# Substitutions in a minibinder against a RelE/ParE family toxin

The target was a bacterial toxin of the RelE/ParE family, part of a type II toxin-antitoxin system.

Target sequence: MYRKVTFYTTSDGKCPVAEFIDSQPAKVAQKIAWVLKAVQEIEKVPKTYFKKLSDTDFYEVRIELGGNIYRLLGFFHNGNIVILTNGFQKKTQKTPKSEIEVCEARMKDFLKRSKENGK

The binder was a helical miniprotein of 94 residues.

Starting sequence: SVIREFAREFAQLVDDLIEEFRGELDLSDPSDRALFIQVFAFFAGGLVESFDVTDEQRATMYAPKDEVVDALEGADGLDYAEVRRISHGILGRQ

The two are predicted to dock like this:
């Protein structure tokens, strides 16, 4: 295992990425799970599936099925932990700035709460 | 047909992997070749498993992946053009 993929949870216990995946058709959810397995288990994941967003510290998990395009955003924490913060269906060529802002806000919340828990 | 659709997607997968790695992994180097085989086998296997087919059809659909892996394991000096030729040759047979 080269990376550990984990999902961000809100302070009230919700998991936005899990909710996004659960809202998709079963075949889409299965494909997302398969790509996440690749992110964990493959040393050199092709940019088709996992790519750093330019001018950010964020990463994009990239899934496509039946002409529909899905993205999960996240960041690295403590070397090899990938914290996924939000997912969306892509409707344009560019990752929406609003989704990048959500990822940033959740990263800051994660880091703040990790520090407060003293672990 | 399912088999023809698979052949097209298999060829595209190979093209995508070649484009990704031709400037990074040197297939004449055994360590780099092993990494390419790992990535290729994982994603080719996932492609086969993404099709809703019978067990018999699925076994047949694994043959192109096995052929490419065998060629990569058995040949010193195999380059990306030869990998592409083998992979796309399967499409021509469909």
């Amino acid at each position: 295992m080269y990376r550990k993929v984990t999902f961000y949870t809100t302070s009230d216990g919700k998991c936005p990425v899990a909710e996004f995946i659960d809202s998709q058709p079963a075949k889409v959810a299965q494909k997302i799970a398969w790509v996440l397995k690749a992110v964990q288990e493959i040393e050199k994941v092709p940019k088709t599936y996992f790519k750093k967003l330019s001018d950010t510290d964020f990463y994009e998990v990239r899934i496509e099925l039946g002409g529909n395009i899905y993205r999960l955003l996240g960041f690295f924490h403590n070397g090899n932990i990938v914290i996924l913060t939000n997912g969306f269906q892509k409707k344009t060529q560019k990752t929406p700035k609003s989704e990048i802002e959500v990822c940033e806000a959740r990263m800051k919340d994660f880091l703040k709460r990790s520090k407060e828990n003293g672990k | 047909s399912v088999i023809r659709e698979f052949a097209r997607e298999f060829a595209q997968l190979v093209d995508d992997l070649i484009e990704e790695f031709r400037g990074e992994l040197d297939l004449s180097d055994p360590s780099d070749r092993a990494l390419f085989i790992q990535v290729f086998a994982f994603f080719a296997g996932g492609l086969v498993e993404s099709f809703d087919v019978t067990d018999e059809q699925r076994a047949t659909m694994y043959a192109p992946k096995d052929e490419v892996v065998d060629a990569l394991e058995g040949a010193d000096g195999l380059d990306y053009a030869e990998v592409r030729r083998i992979s796309h040759g399967i499409l021509g047979r469909q």

The site combined a target helix (K27, Q30, K31, W34, V35, K37, A38 and E41), the following loop (I42, K44, P46, K47, T48 and Y49) and the strand residues E64 and L65. The starting binder met the loop with its first helix, while its second helix lay against both helix and loop.

Nothing was measured here: all structures and outcomes came from computational prediction. Each variant was made from the current lead, the best design up to that point, and compared with it.

## F42E and F43V

F42E with F43V was predicted to make the binder hold the target far more weakly. On the second helix, binder F42 had rested against target W34, K37, A38 and I42, and binder F43 against target W34, A38, P46 and Y49. The variant could not be placed with confidence. A charge and a short branched side chain were probably poor covers for this largely nonpolar patch.

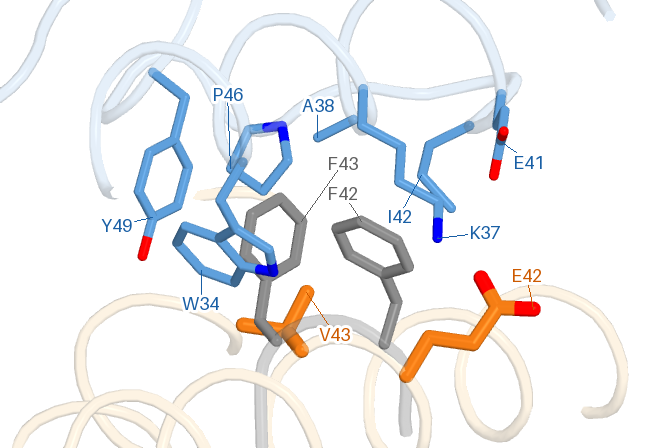
F42E and F43V laid onto the starting pose, with old side chains gray, new ones orange and target residues, including W34, A38 and I42, blue. In every panel, a dashed line is a polar contact in that particular model; the description keeps to bonds found in a majority of the models.

## V39L and F42Q

With V39L and F42Q included, the binder was expected to fall far short of the current lead. Binder V39 had touched target P46, one helical turn from binder F42, and no reliable pose remained. Keeping binder F43 was therefore not enough, although the polar glutamine and the bulkier leucine could not be judged separately.

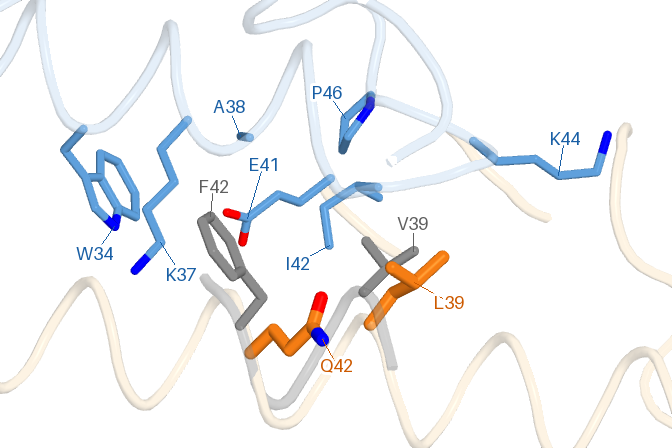
V39L and F42Q laid onto the starting pose, near target W34, I42 and P46.

## L17F and E19R

In the case of L17F and E19R, both on the first helix, predicted binding improved greatly. Binder L17 had lain against target P46, whereas F17 only grazed target Y49. Position 19 made no lasting contact before or after.

The pose shifted, however. Binder E20 gave up its packing against target P46 and K47, and gained a salt bridge to K31 and hydrogen bonds to T48 and Y49. This new seating may have supplied the gain, though the substituted residues' own contacts did not explain it. The variant became the current lead.

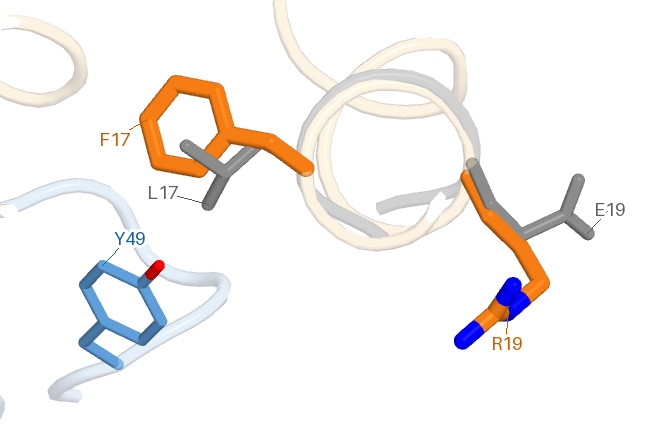
L17F and E19R with target Y49, the old binder laid onto the new pose.

## E20Y and G46I

E20Y and G46I made for a far worse binder in the prediction. Tyrosine lacked the negative charge that binder E20 had offered target K31, while isoleucine added bulk where G46, on the second helix, had skimmed target W34. With no dependable pose for the variant, either could have been responsible.

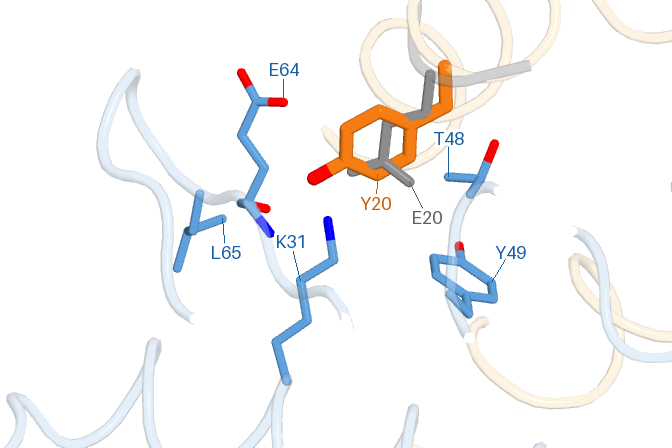
E20Y laid onto the current lead's pose, near target K31, T48 and Y49.

## F21Y and F43I

F21Y with F43I weakened modelled binding sharply. Binder F21, on the first helix, had sat against target P46, T48 and Y49, and binder F43 now lay against target W34, V35 and Y49. The variant's placement was uncertain. The added hydroxyl may have been costly to bury, or isoleucine may have fitted the target's aromatic rings less well.

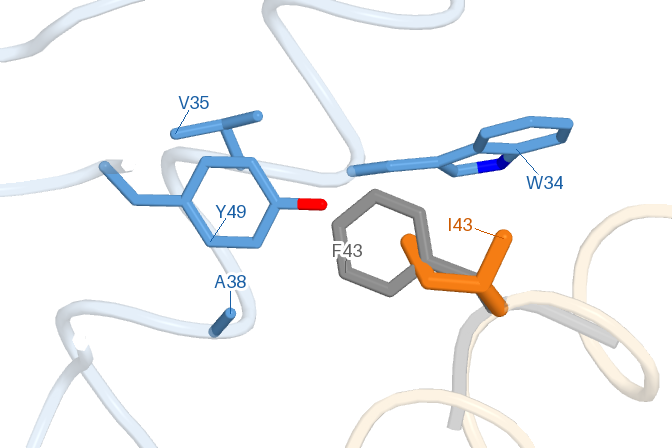
F43I laid onto the current lead's pose, near target W34, V35 and Y49.

## F42K and G46H

Carrying F42K and G46H, the binder was predicted to trail the current lead by a wide margin. Binder F42 had covered target K37, A38 and E41; in a shifted pose, K42 reached only target I42. Binder H46 took over that patch and hydrogen-bonded to target E41, but binder E20 lost its links to target K31, T48 and Y49. The new contacts apparently did not repay the losses.

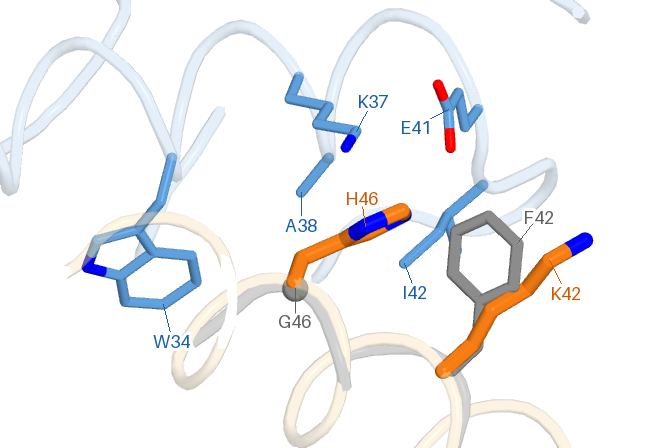
F42K and G46H near target K37, E41 and I42, the old binder laid onto the new pose.

## Q38Y and F43M

With Q38Y and F43M, computed binding suffered heavily. Binder Q38, on the second helix, had only brushed target I42, whereas binder F43 had been seated against target W34, V35 and Y49. No trustworthy pose emerged. Flexible methionine may have been a poor substitute for a flat ring, although the added tyrosine could also have interfered.

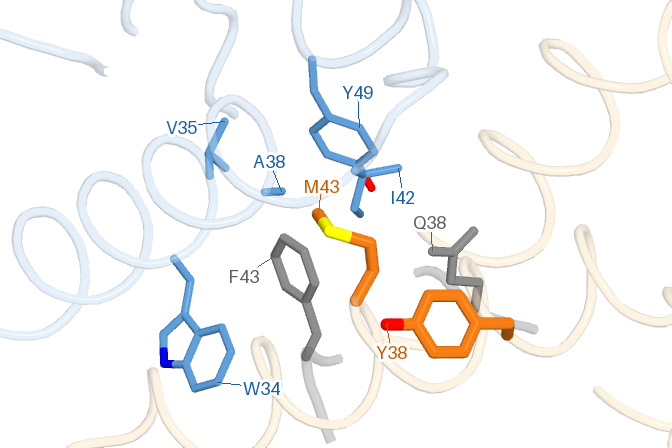
Q38Y and F43M with target W34, V35, I42 and Y49.

## D16M and F42M

D16M and F42M gave a much poorer binder by prediction. Binder D16, on the first helix, had made glancing contact with target L65, and the variant could not be positioned reliably. Methionine kept position 42 nonpolar, hinting that the surface around target A38 needed phenylalanine's shape too, but D16M confounded that reading.

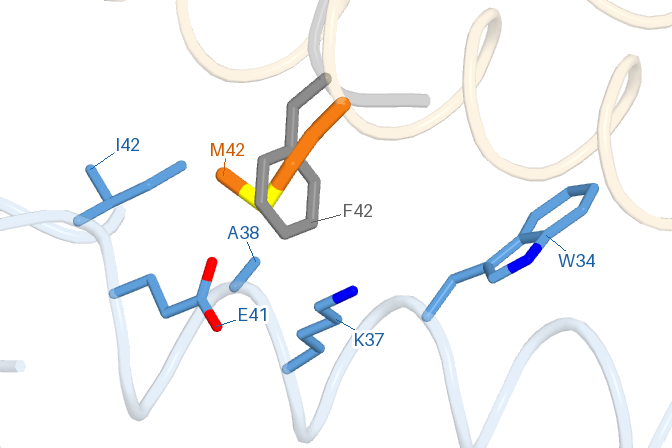
F42M laid onto the current lead's pose, near target K37, A38 and E41.

## F21S and F43Y

F21S with F43Y was expected to make the design bind far worse. Both binder phenylalanines had leaned on target Y49, and without them no convincing pose was found. Serine probably left the target loop uncovered, while tyrosine may have pushed a hydroxyl into nonpolar surroundings near target V35.

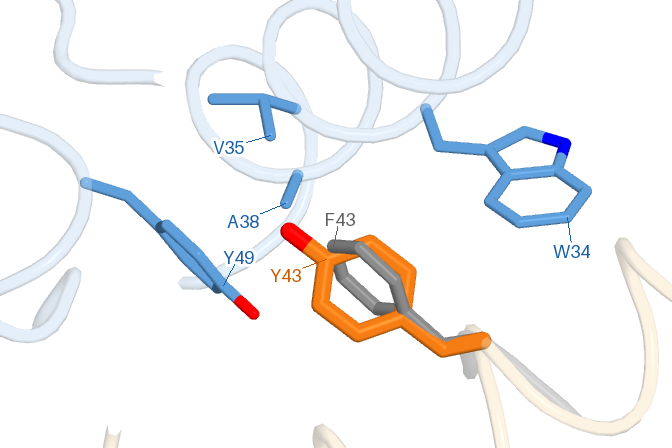
F43Y laid onto the current lead's pose, near target W34, V35 and Y49.

## V39L and S50M

With V39L and S50M on its second helix, the binder was predicted to underperform the current lead. Binder V39 had touched target I42 and P46, but L39 kept only I42. Binder S50 had grazed target Q30 and W34, whereas M50 lay against target K27, K31 and L65. The pose moved and binder E20 lost its polar links, suggesting that the added packing came at the expense of a better arrangement.

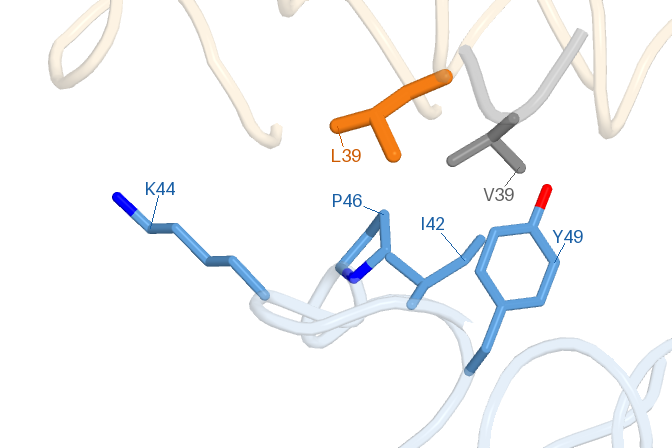
V39L with target I42, K44, P46 and Y49.

## D16M and F21T

For D16M and F21T, modelled binding fell steeply. The variant had no well-defined pose. Threonine was probably too small and polar to span target P46, T48 and Y49 as binder F21 had, though replacing the aspartate near target L65 may also have mattered.

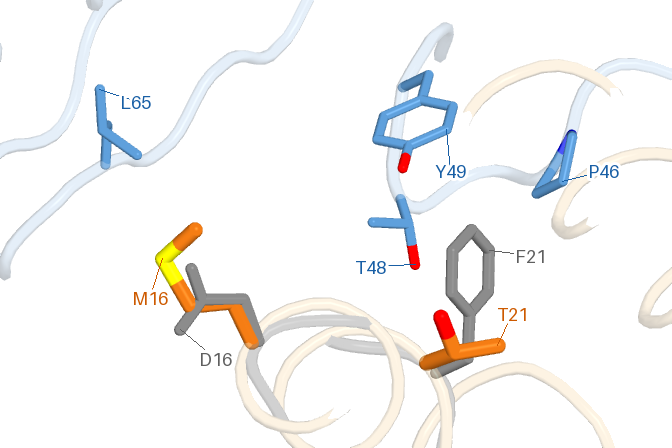
D16M and F21T laid onto the current lead's pose, near target P46, T48, Y49 and L65.

## F42Q and G46Y

F42Q and G46Y made for a far weaker predicted binder. The pose shifted, leaving binder Q42 against target I42 alone, while binder Y46 met target K37, E41 and I42. Binder E20 lost its hydrogen bonds to target T48 and Y49. As with histidine, a ring at binder position 46 did not make up for removing the one at 42.

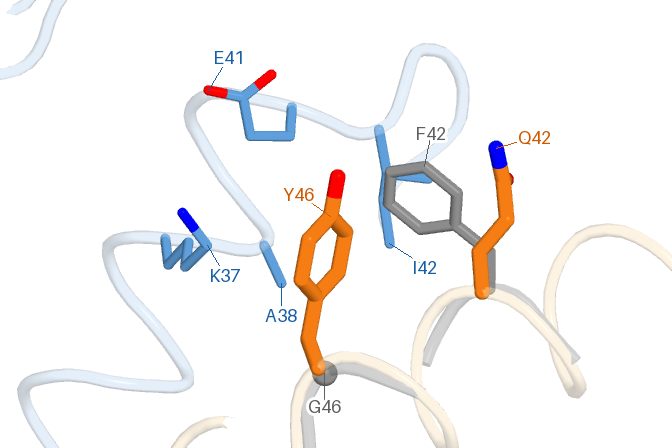
F42Q and G46Y near target K37, A38, E41 and I42, the old binder laid onto the new pose.

## F21L and P64I

F21L with P64I was predicted to make the design bind better. Binder L21 kept the contacts with target P46, T48 and Y49, while binder L13 settled against target W34 and binder F17 against target Y49. A smaller but still nonpolar side chain may have let the first helix sit closer.

Binder position 64, on the third helix, had no steady contact either way, although removing a proline can stabilize a helix. Both substitutions were carried forward in the new current lead.

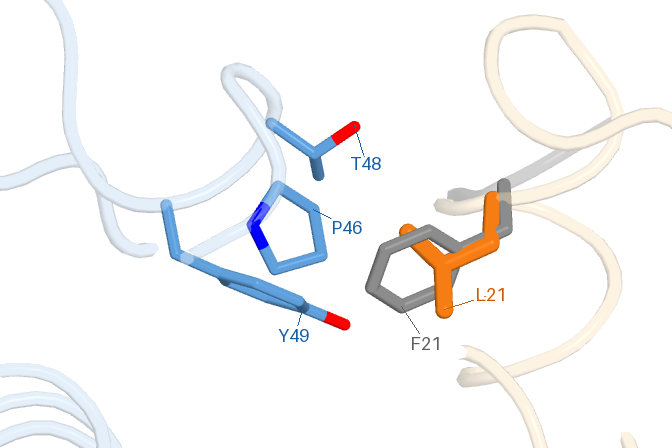
F21L with target P46, T48 and Y49.

## D16M and L21F

With D16M and L21F included, the binder was expected to lag far behind the current lead. Binder F21 touched the same loop residues as leucine had, and M16 traded a slight contact with target L65 for packing against target K31. The recent gains at binder L13 and F17 disappeared, as did the backbone hydrogen bond between binder E20 and target T48. This fitted a preference for leucine, though every variant containing D16M had also fared badly.

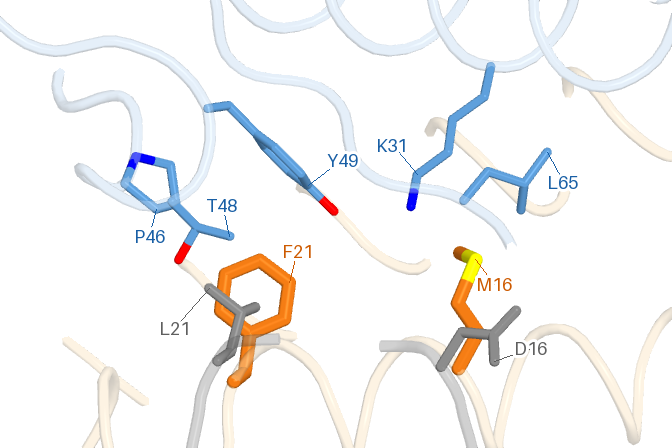
D16M and L21F with target K31, P46, T48, Y49 and L65.

## L35F and V39G

Under L35F and V39G, computed binding deteriorated greatly. On the second helix, binder L35 had rested on target K44 and P46, and binder V39 on target I42 and P46. In the altered pose, F35 lay against target W34, A38 and I42, and G39 scarcely reached W34. Binder L21 also left target P46, so the original pair had probably helped keep the binder aligned on the loop.

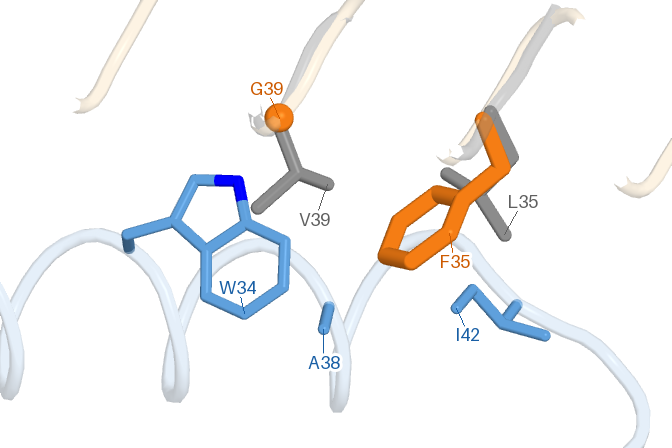
L35F and V39G near target W34, A38 and I42, the old binder laid onto the new pose.

## L21H and F43I

L21H and F43I produced a much worse binder in the model, with no credible pose. Histidine brought polarity to where binder L21 had met target P46, and isoleucine again removed the ring beside target W34 and Y49. Either change could have disrupted the nonpolar center of the interface.

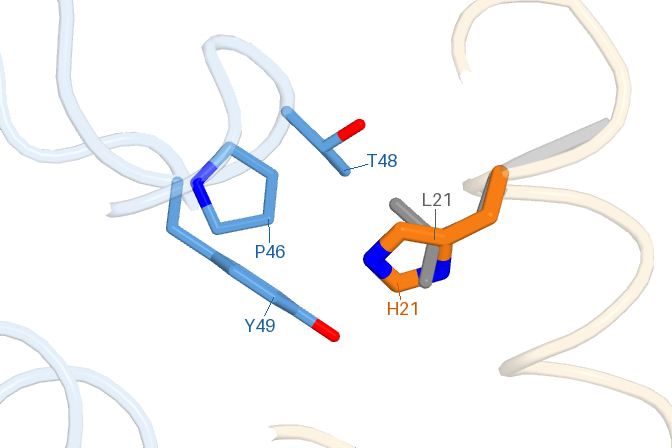
L21H laid onto the current lead's pose, near target P46, T48 and Y49.

## F17L and G46K

F17L with G46K strengthened predicted binding. Binder G46 had made a backbone hydrogen bond to target W34; K46 instead lay against target W34 and K37, plausibly using its long hydrocarbon stem. Binder F42 gained contact with target I42, which binder Q38 and V39 lost. The restored binder L17 only grazed target Y49, where F17 had packed, and binder L13 left target W34.

Unlike earlier variants at position 46, this one kept both E20 and F42, which may explain why it accommodated a side chain there. Neither substitution was tested alone, and both were retained.

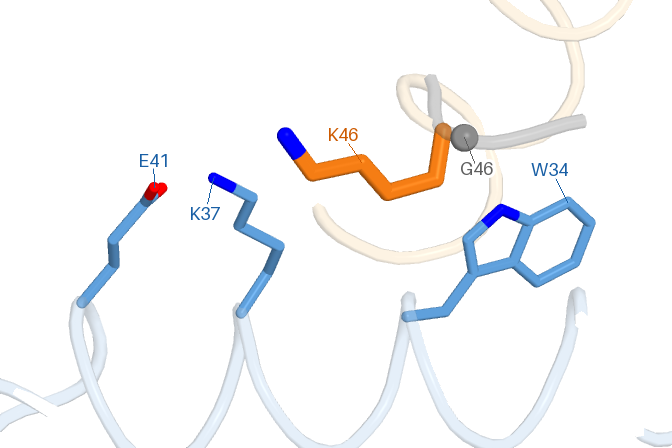
G46K with target W34, K37 and E41.

## The resulting design

The best design overall carried E19R, F21L, G46K and P64I, and was predicted to bind far better than the start, with a confidently modelled interface. Position 17 had returned to leucine, so phenylalanine there was not needed to maintain the new contacts of binder E20.

Final sequence: SVIREFAREFAQLVDDLIRELRGELDLSDPSDRALFIQVFAFFAGKLVESFDVTDEQRATMYAIKDEVVDALEGADGLDYAEVRRISHGILGRQ

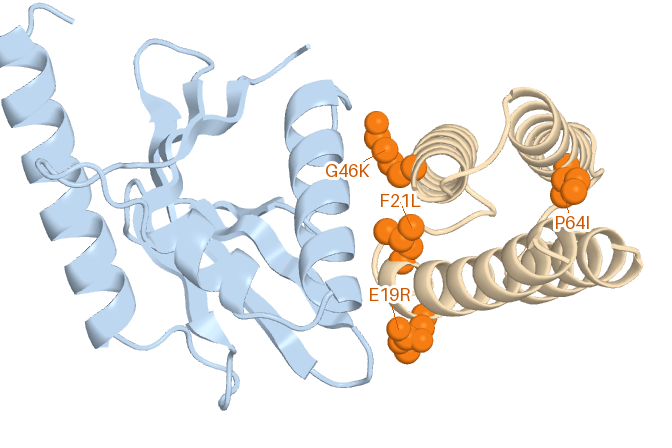
The whole final complex, with the target pale blue, the binder pale orange and the side chains of E19R, F21L, G46K and P64I as orange spheres.

## What this target wanted from a binder

The predictions favored a nonpolar center built on phenylalanine at binder positions 42 and 43, the former against target K37, A38, E41 and I42, the latter against target W34, V35 and Y49. Around target P46 they favored moderate aliphatic side chains: binder L21, L35 and V39. Binder K46 and L47 covered target W34.

Glutamates supplied the polar anchors. Binder E20 linked to target K31, T48 and Y49, binder E24 hydrogen-bonded to target K47 and T48, and binder E9 paired with target K27.

Because substitutions came in pairs, preferences at single positions remained inferences. Within that limit, the predictions disfavored replacing either phenylalanine, even with another hydrophobic residue, placing a polar side chain at binder position 21 or methionine at 16, and adding bulk that gained contacts while pulling binder E20 away from its partners.